The target is a DUF7673 family protein from Pseudomonadaceae.

Target sequence: MTNNLNGLPKSLVEMLIYREIRPFIVLAGERALNRLVHVAQQDFGQSRIVGRFLLGLYDGDSYAFDLTELRSLDLALFQDCMSVLSLDYQPEVEVHQRLEDGQKIWAQLVKRWAPVVTH

Starting minibinder sequence: SQERQRKIVEKARKKFRKAIKEGKSLKELIKVLKEALKELAEEVEDEEEFDHIVFQIFFALRDLVKEAN

Modelled complex:
Amino acid sequence: MTNNLNGLPKSLVEMLIYREIRPFIVLAGERALNRLVHVAQQDFGQSRIVGRFLLGLYDGDSYAFDLTELRSLDLALFQDCMSVLSLDYQPEVEVHQRLEDGQKIWAQLVKRWAPVVTH
Amino acid sequence: SQERQRKIVEKARKKFRKAIKEGKSLKELIKVLKEALKELAEEVEDEEEFDHIVFQIFFALRDLVKEAN
């Protein structure tokens, strides 16, 4: 008796593979999140973009993020954003809960980088 | 380092493609994936580089599974 992929729905196969790799996605995403927070706490040009990206993950209703700003990031920072999005796809906790002092960190990010909300 | 990354991902892709062609089960494909990640951990000590290659290997397998169906 042979087991092959044709006997299973494509989406089920993808989900089972995803489940096996999810622990690596979480580890990589948490490392990336820490790097992005460090960058967002700096005061150089890409810090604003990274900071606003992190605000959008925290509260997208309040802090809309312009996805085209990602084009301005160095490749390493762009890849870190993708890793965090992969982590946050089916999150067990919110992004700020993944960091020690996360609520304080995001409160500071709001003060530094939050755009003006017109609504 | 980018050349090393490409070689690692291509090696994994070849193994995935062979396993799919041979009609291997999902369990056997997951075994191939786990072996590739183990080899990656032995070759790459830099955490950022390791993390980025892991995503490339995962996406290679997903794409090949989609092509097979």

All structures and binding outcomes described here are computed, and none has been measured.

The first candidate makes E47D+E48D in the starting design, which serves as the reference until a variant improves on it. In the binder's third helix, Glu47 forms a salt bridge with the target's Arg31, while Glu48 rests against the target's Arg35, near the like charge of its Asp80. Predicted binding stays about the same. Asp47 keeps the bridge and Asp48 forms one with Arg35, but the binder's His52 loses its hold on the target's Gln79, so gain and loss may cancel.

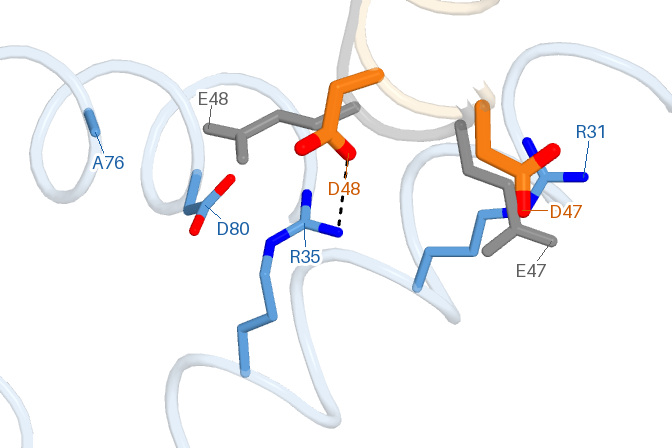
E47D+E48D beside the target's Arg31, Arg35 and Asp80, with old side chains in gray, new ones in orange and target residues in blue. Here and below, any dashes link polar atoms that lie close in one sampled model; the text counts only contacts that most of the models share.

L29P+L37S changes the second helix, where Leu29 touches the target's Leu5 and Leu37 its Phe24. This candidate is predicted to bind more weakly and is set aside. It cannot be placed reliably on the target, so its contacts are unknown. Proline tends to break helices and serine offers little to an aromatic ring, so either could be responsible.

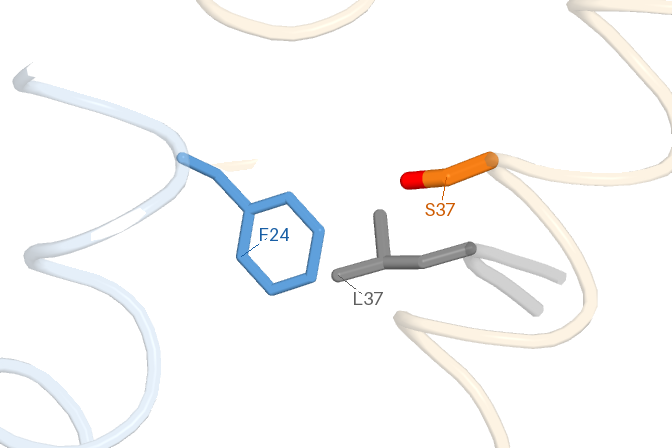
L37S next to the target's Phe24.

K34E+E48M reverses the charge of Lys34, a second-helix residue paired with the target's Glu20, and removes that of Glu48 near the target's Asp80. The modelled complex is about as stable as the reference. Glu34 now faces a like charge, while Met48 lies against the target's Arg35 and Ala76. A repulsion created in one place may offset a repulsion relieved in another.

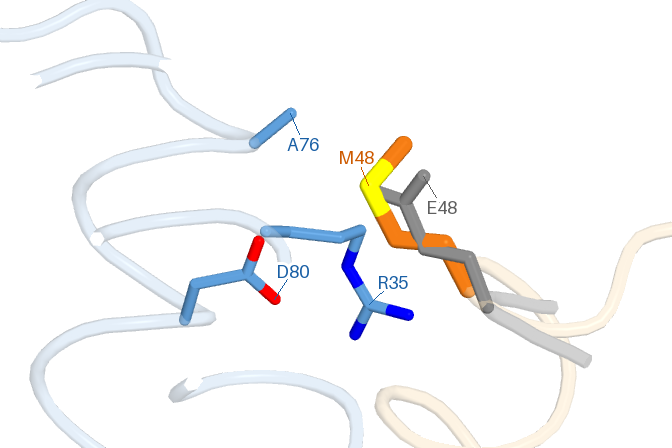
E48M with the target's Arg35, Ala76 and Asp80.

E47S+K66V alters both ends of the third helix: Glu47 pairs with the target's Arg31, and Lys66 lies along its Lys10 and Glu14. No real change in binding is predicted. Ser47 still touches Arg31 without a salt bridge, and Val66 reaches only Glu14. The bridge from position 47 seems dispensable, at least in this combination.

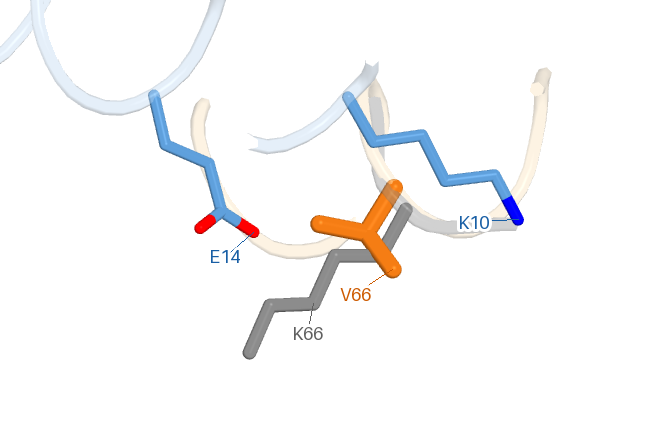
K66V beside the target's Lys10 and Glu14.

K15E reverses a charge in the first helix, where Lys15 has no lasting contact with the target. Computed affinity is essentially unchanged, and the starting design remains the reference. Glu15 finds no partner either, which probably explains why the sign of the charge matters so little.

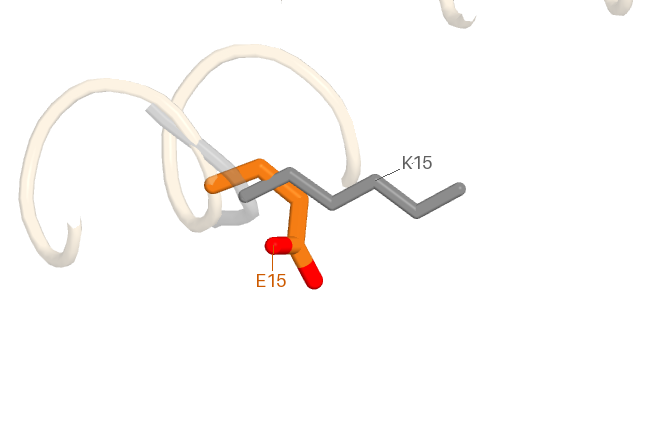
K15E, with no target residue near enough to be drawn.

F55V replaces an aromatic ring in the middle of the third helix that contacts the target's Ile25, Ala28, Ser83 and Ser86. The candidate is predicted to bind far more tightly and becomes the reference. Val55 itself touches only Ser83, but the binder's Phe16 and Ile30 now reach the target's Ile17, and its Lys24 gains a backbone hydrogen bond with the target's Asn6. Phenylalanine may have been too bulky to let the rest of the binder settle. A side chain with many neighbors does not necessarily fit among them.

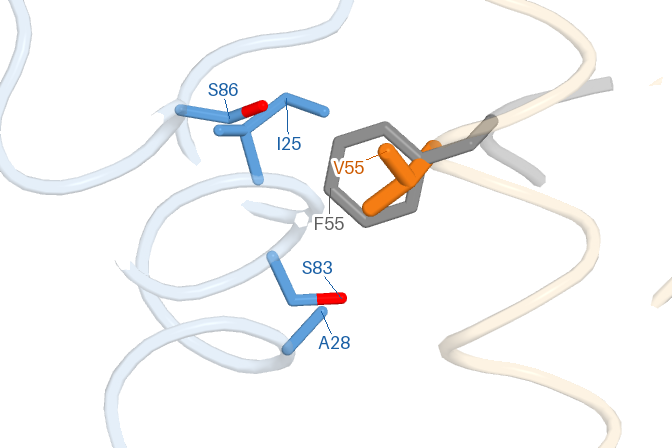
F55V among the target's Ile25, Ala28, Ser83 and Ser86.

H52Q+F58L acts on the same helix. His52 rests on the target's Ala76 and Gln79 and hydrogen bonds to its Gln79 and Asp80, while Phe58 meets its Tyr18, Ile21 and Ile25. Together the replacements are predicted to destabilize the complex severely. Gln52 only grazes the histidine's partners, and the binder shifts, with Leu58 against the target's Ile21, Phe24 and Ile25. The lost hydrogen bonds are a plausible cause, since flexible glutamine need not reproduce the geometry of a histidine ring, but neither replacement is tested alone.

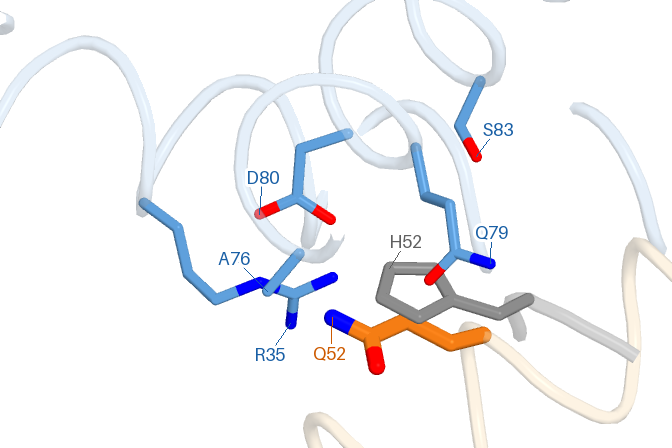
H52Q facing the target's Ala76, Gln79 and Asp80.

I20V+E48D shortens first-helix Ile20, which touches the target's Leu5, and Glu48, which lies against its Arg35. Much weaker binding is predicted. Val20 still reaches Leu5 and Asp48 gains a salt bridge with Arg35, while the binder's Arg62 loses contact with the target's Glu14. These modest differences do not explain so large a drop.

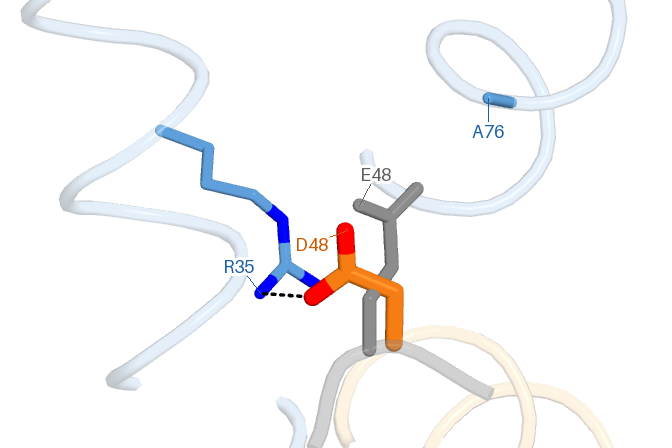
E48D near the target's Arg35 and Ala76.

In K34R+N69I, the residues replaced are Lys34, bridged to the target's Glu20, and the C-terminal Asn69, which only brushes the target's N-terminus. The pair is predicted to destabilize the complex. Arg34 preserves the bridge and Ile69 meets the target's Lys10 and Val13, but the contacts that arrived with Val55 disappear, and the binder's Leu26 and Leu61 take over at the target's Ile17. That rearrangement may cost more than the new terminal contact returns.

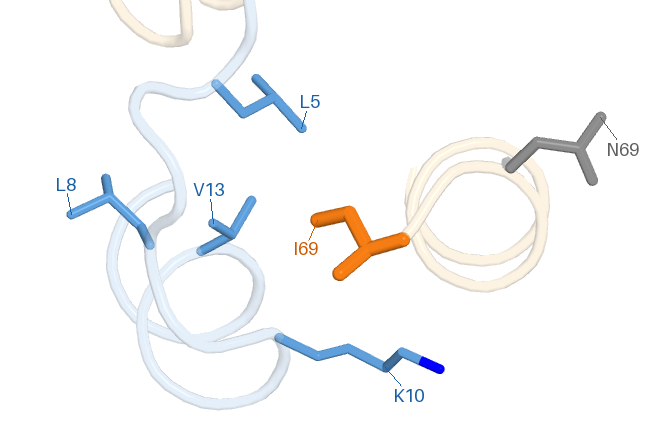
N69I with the target's Lys10 and Val13, the old binder superimposed on the new pose.

K24Y falls in the loop after the first helix, where Lys24 makes a backbone hydrogen bond with the target's Asn6. The prediction is level with the reference, which still carries only F55V. Tyr24 keeps the same bond, as one might expect of an interaction that runs through the main chain.

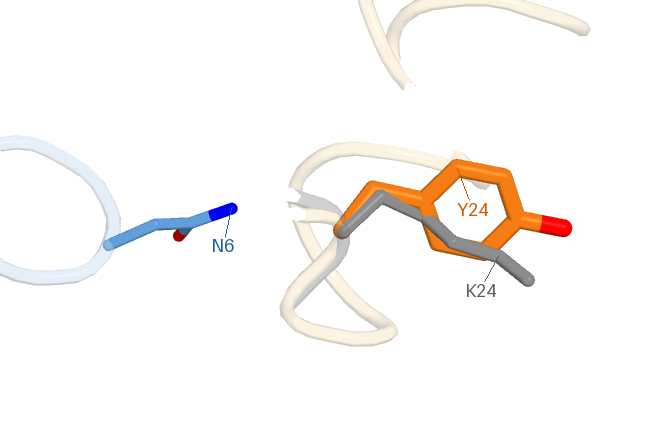
K24Y beside the target's Asn6.

F58L+F59Y changes neighbors in the third helix. Phe58 sits against the target's Tyr18, Ile21 and Ile25, whereas Phe59 hardly reaches its Ser86. This candidate is predicted to bind more tightly, and both replacements are carried forward. Tyr59 lies on Ile25 and hydrogen bonds to Ser86, while Leu58 contacts the target's Ile21, Phe24 and Ile25. The binder shifts, bringing its Leu26 onto the target's Ile17 and Glu20. The added hydroxyl may help anchor this arrangement, though the credit cannot be divided. F58L has now appeared in both a loss and a gain, so its partner replacement matters.

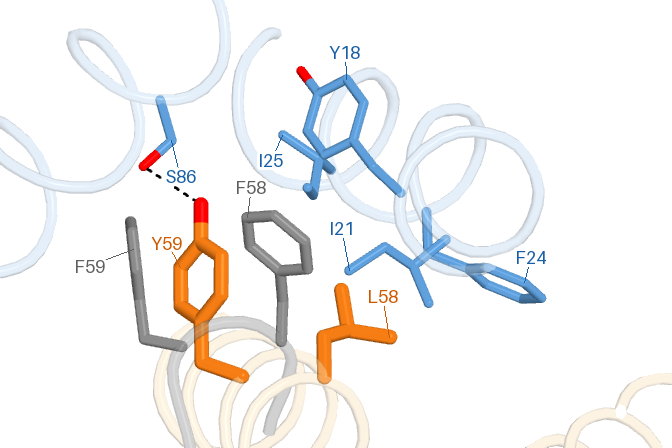
F58L+F59Y with the target's Tyr18, Ile21, Phe24, Ile25 and Ser86.

L58R puts a charged residue where Leu58 meets the target's Ile21, Phe24 and Ile25. It is predicted neither to stabilize nor to destabilize the complex appreciably, so leucine stays. Arg58 contacts the target's Tyr18, Ile21 and Ile25, as phenylalanine did, and the binder shifts to recover several earlier contacts. Arginine's long hydrocarbon stem can probably stand in for a nonpolar side chain here.

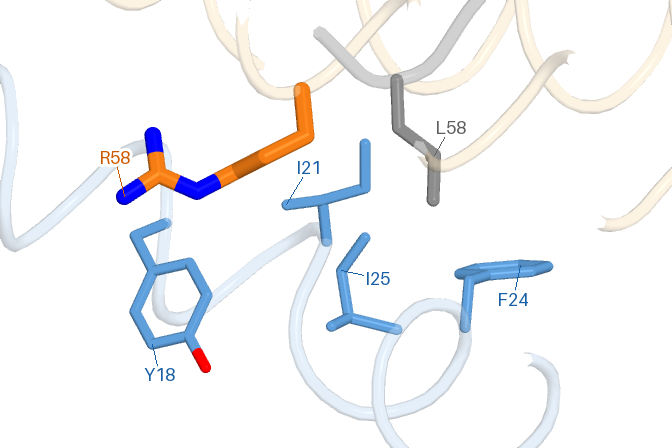
L58R among the target's Tyr18, Ile21, Phe24 and Ile25.

K66L returns to the end of the third helix, where Lys66 now forms a salt bridge with the target's Glu14. The replacement is predicted to stabilize the complex and joins the reference. Leu66 nestles against the target's Lys10, Val13 and Glu14, and the binder's Arg62 takes over the bridge. Leucine likely suits the nonpolar surface formed by Val13 and the stems of its charged neighbors, while Glu14 still has a partner.

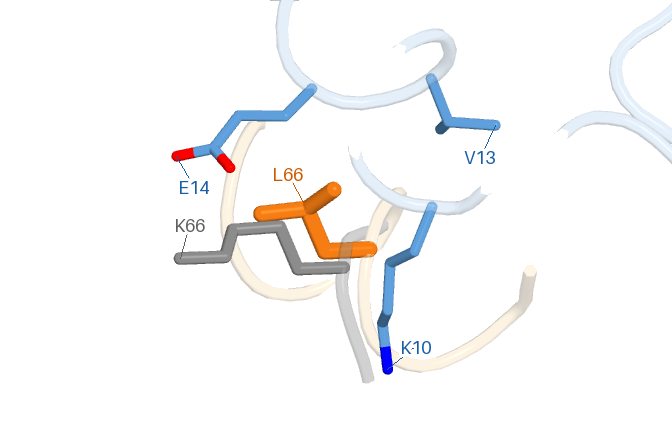
K66L against the target's Lys10, Val13 and Glu14.

L66F enlarges that leucine, which touches the target's Lys10, Val13 and Glu14. The candidate is predicted to bind more weakly, and Leu66 is retained. Phe66 contacts only Glu14, and the salt bridge from the binder's Arg62 is lost. Shape seems to matter as well as hydrophobicity: the rigid ring, like the shorter valine tried earlier, misses part of the patch that leucine covers.

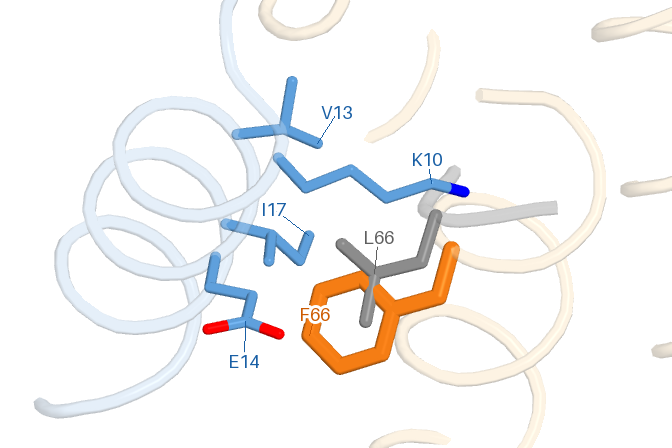
L66F with the target's Lys10, Val13, Glu14 and Ile17.

D51L+R62S removes charges from the third helix. Asp51 pairs with the target's Arg31 and Arg35, and Arg62 pairs with its Glu14 while leaning on its Ile17. A large loss of affinity is predicted. The modelled placement is too uncertain to show new contacts. Losing salt bridges toward both ends of the helix is a likely reason, although the share of each replacement is unknown.

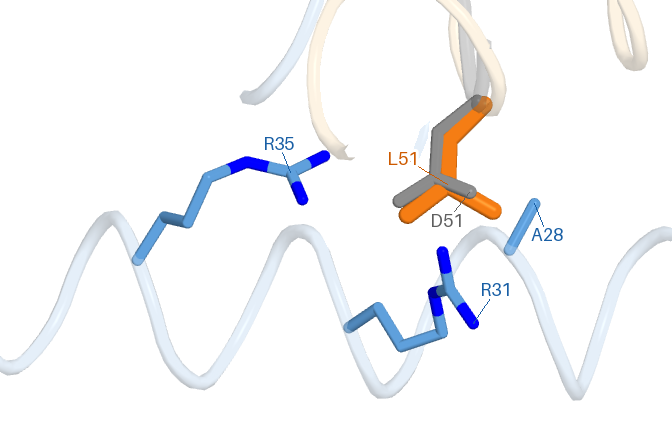
D51L near the target's Ala28, Arg31 and Arg35, with the variant overlaid on the reference pose.

S25V changes a loop serine that has no consistent contact with the target in the current reference. Expected binding hardly moves, and the serine stays. Val25 does reach the target's Asn3 and Asn4, but a nonpolar group probably earns little against polar residues near the end of a chain.

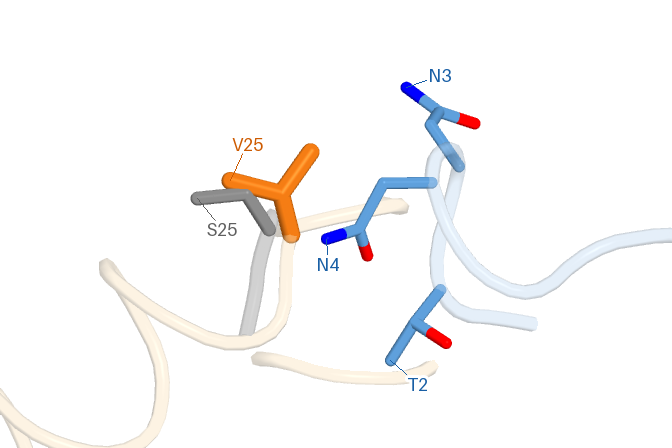
S25V beside the target's Thr2, Asn3 and Asn4.

S25L+F50D replaces the same unengaged serine along with third-helix Phe50, which only skims the target's Arg31. This candidate is predicted to bind far more weakly. No dependable arrangement of the complex emerges, and the old contacts do not account for the loss. One possibility is that Phe50 supports the binder's own helical bundle, where a charged aspartate would fit poorly, but an effect of Leu25 cannot be excluded.

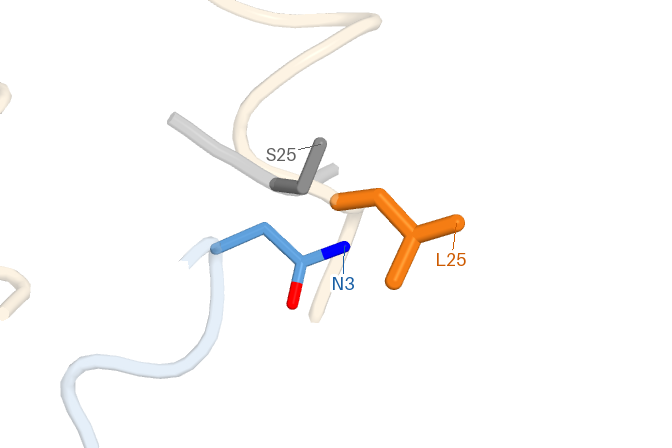
S25L near the target's Asn3, with the variant overlaid on the reference pose.

Q2K lies at the start of the first helix, where Gln2 touches the target's Leu75. The computed outcome is about equal to the reference, which is kept. Lys2 makes the same contact, presumably because either side chain can offer its methylene groups to the leucine.

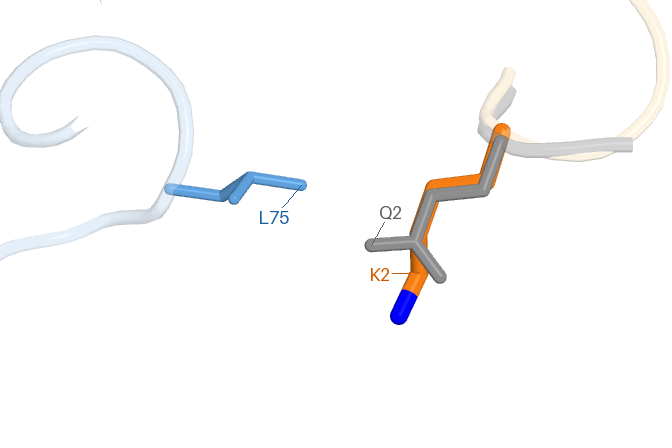
Q2K next to the target's Leu75.

E48Q+V55M revisits Glu48, which rests on the target's Arg35 close to its negatively charged Asp80, and Val55, now only loosely in touch with the target's Ala28 and Ser83. The combination is predicted to stabilize the complex and becomes the reference. Gln48 keeps the Arg35 contact and hydrogen bonds to Asp80, while Met55 reaches the target's Ile25, Ala28 and Ser83. The amide plausibly turns a repulsion into an attraction, and flexible methionine may fill the space without the crowding suspected for phenylalanine. Either or both could supply the gain.

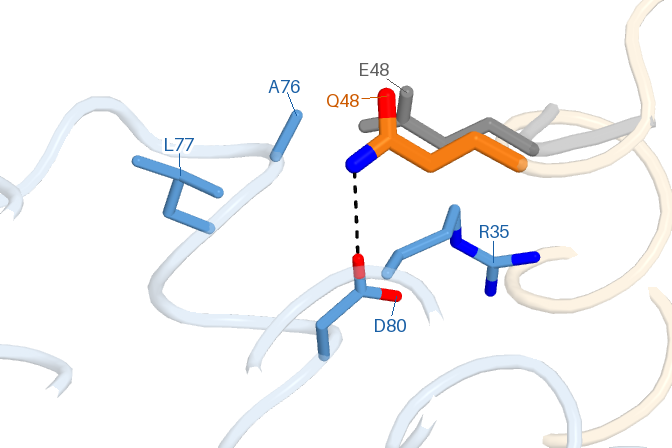
E48Q with the target's Arg35, Ala76, Leu77 and Asp80.

The best design overall carries E48Q+F55M+F58L+F59Y+K66L relative to the start. It is predicted to bind far more tightly than the starting design, and its interface is modelled with confidence.

Final sequence: SQERQRKIVEKARKKFRKAIKEGKSLKELIKVLKEALKELAEEVEDEQEFDHIVMQILYALRDLVLEAN

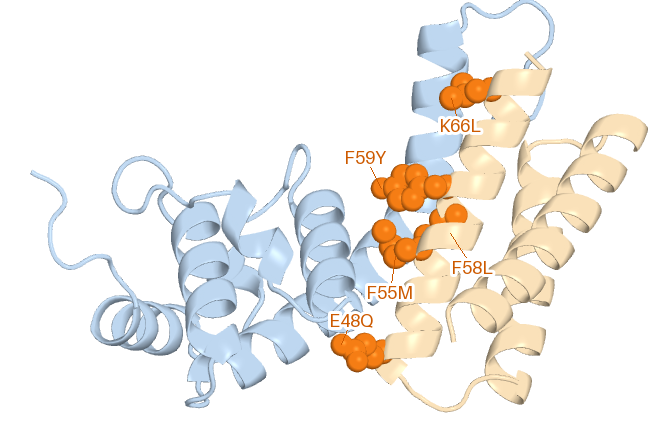
The whole final complex, with the target in pale blue, the binder in pale orange and side chains that differ from the start as orange spheres.

Against this target, the predictions favor a binder whose third helix has a nonpolar center flanked by matched polar groups. At the center, binder position 55 does better with valine than with phenylalanine, and methionine serves well alongside Gln48. Leu58 covers the target's Ile21, Phe24 and Ile25, although arginine is tolerated there, and Tyr59 offers a hydrogen bond to the target's Ser86. The second helix adds support, with Leu26 on the target's Leu16 and Ile17, and Leu33, Lys34 and Leu37 around its Phe24.

Toward the start of the third helix, the favored arrangement has Asp51 facing the target's Arg31 and Arg35, His52 bonded to its Gln79 and Asp80, and a neutral amide at binder position 48. At the other end, it has Arg62 paired with the target's Glu14, and a leucine at binder position 66 against the target's Lys10 and Val13.

The predictions argue against phenylalanine at binder positions 55 and 66. They also suggest caution in replacing the binder's Asp51, His52 or Arg62, shortening its Ile20, putting proline in its second helix, or making its Leu37 or Phe50 polar, though each of these warnings comes from paired replacements. Single changes at binder positions 2, 15, 24 and 25 leave predicted binding about where it was, even when they add a contact.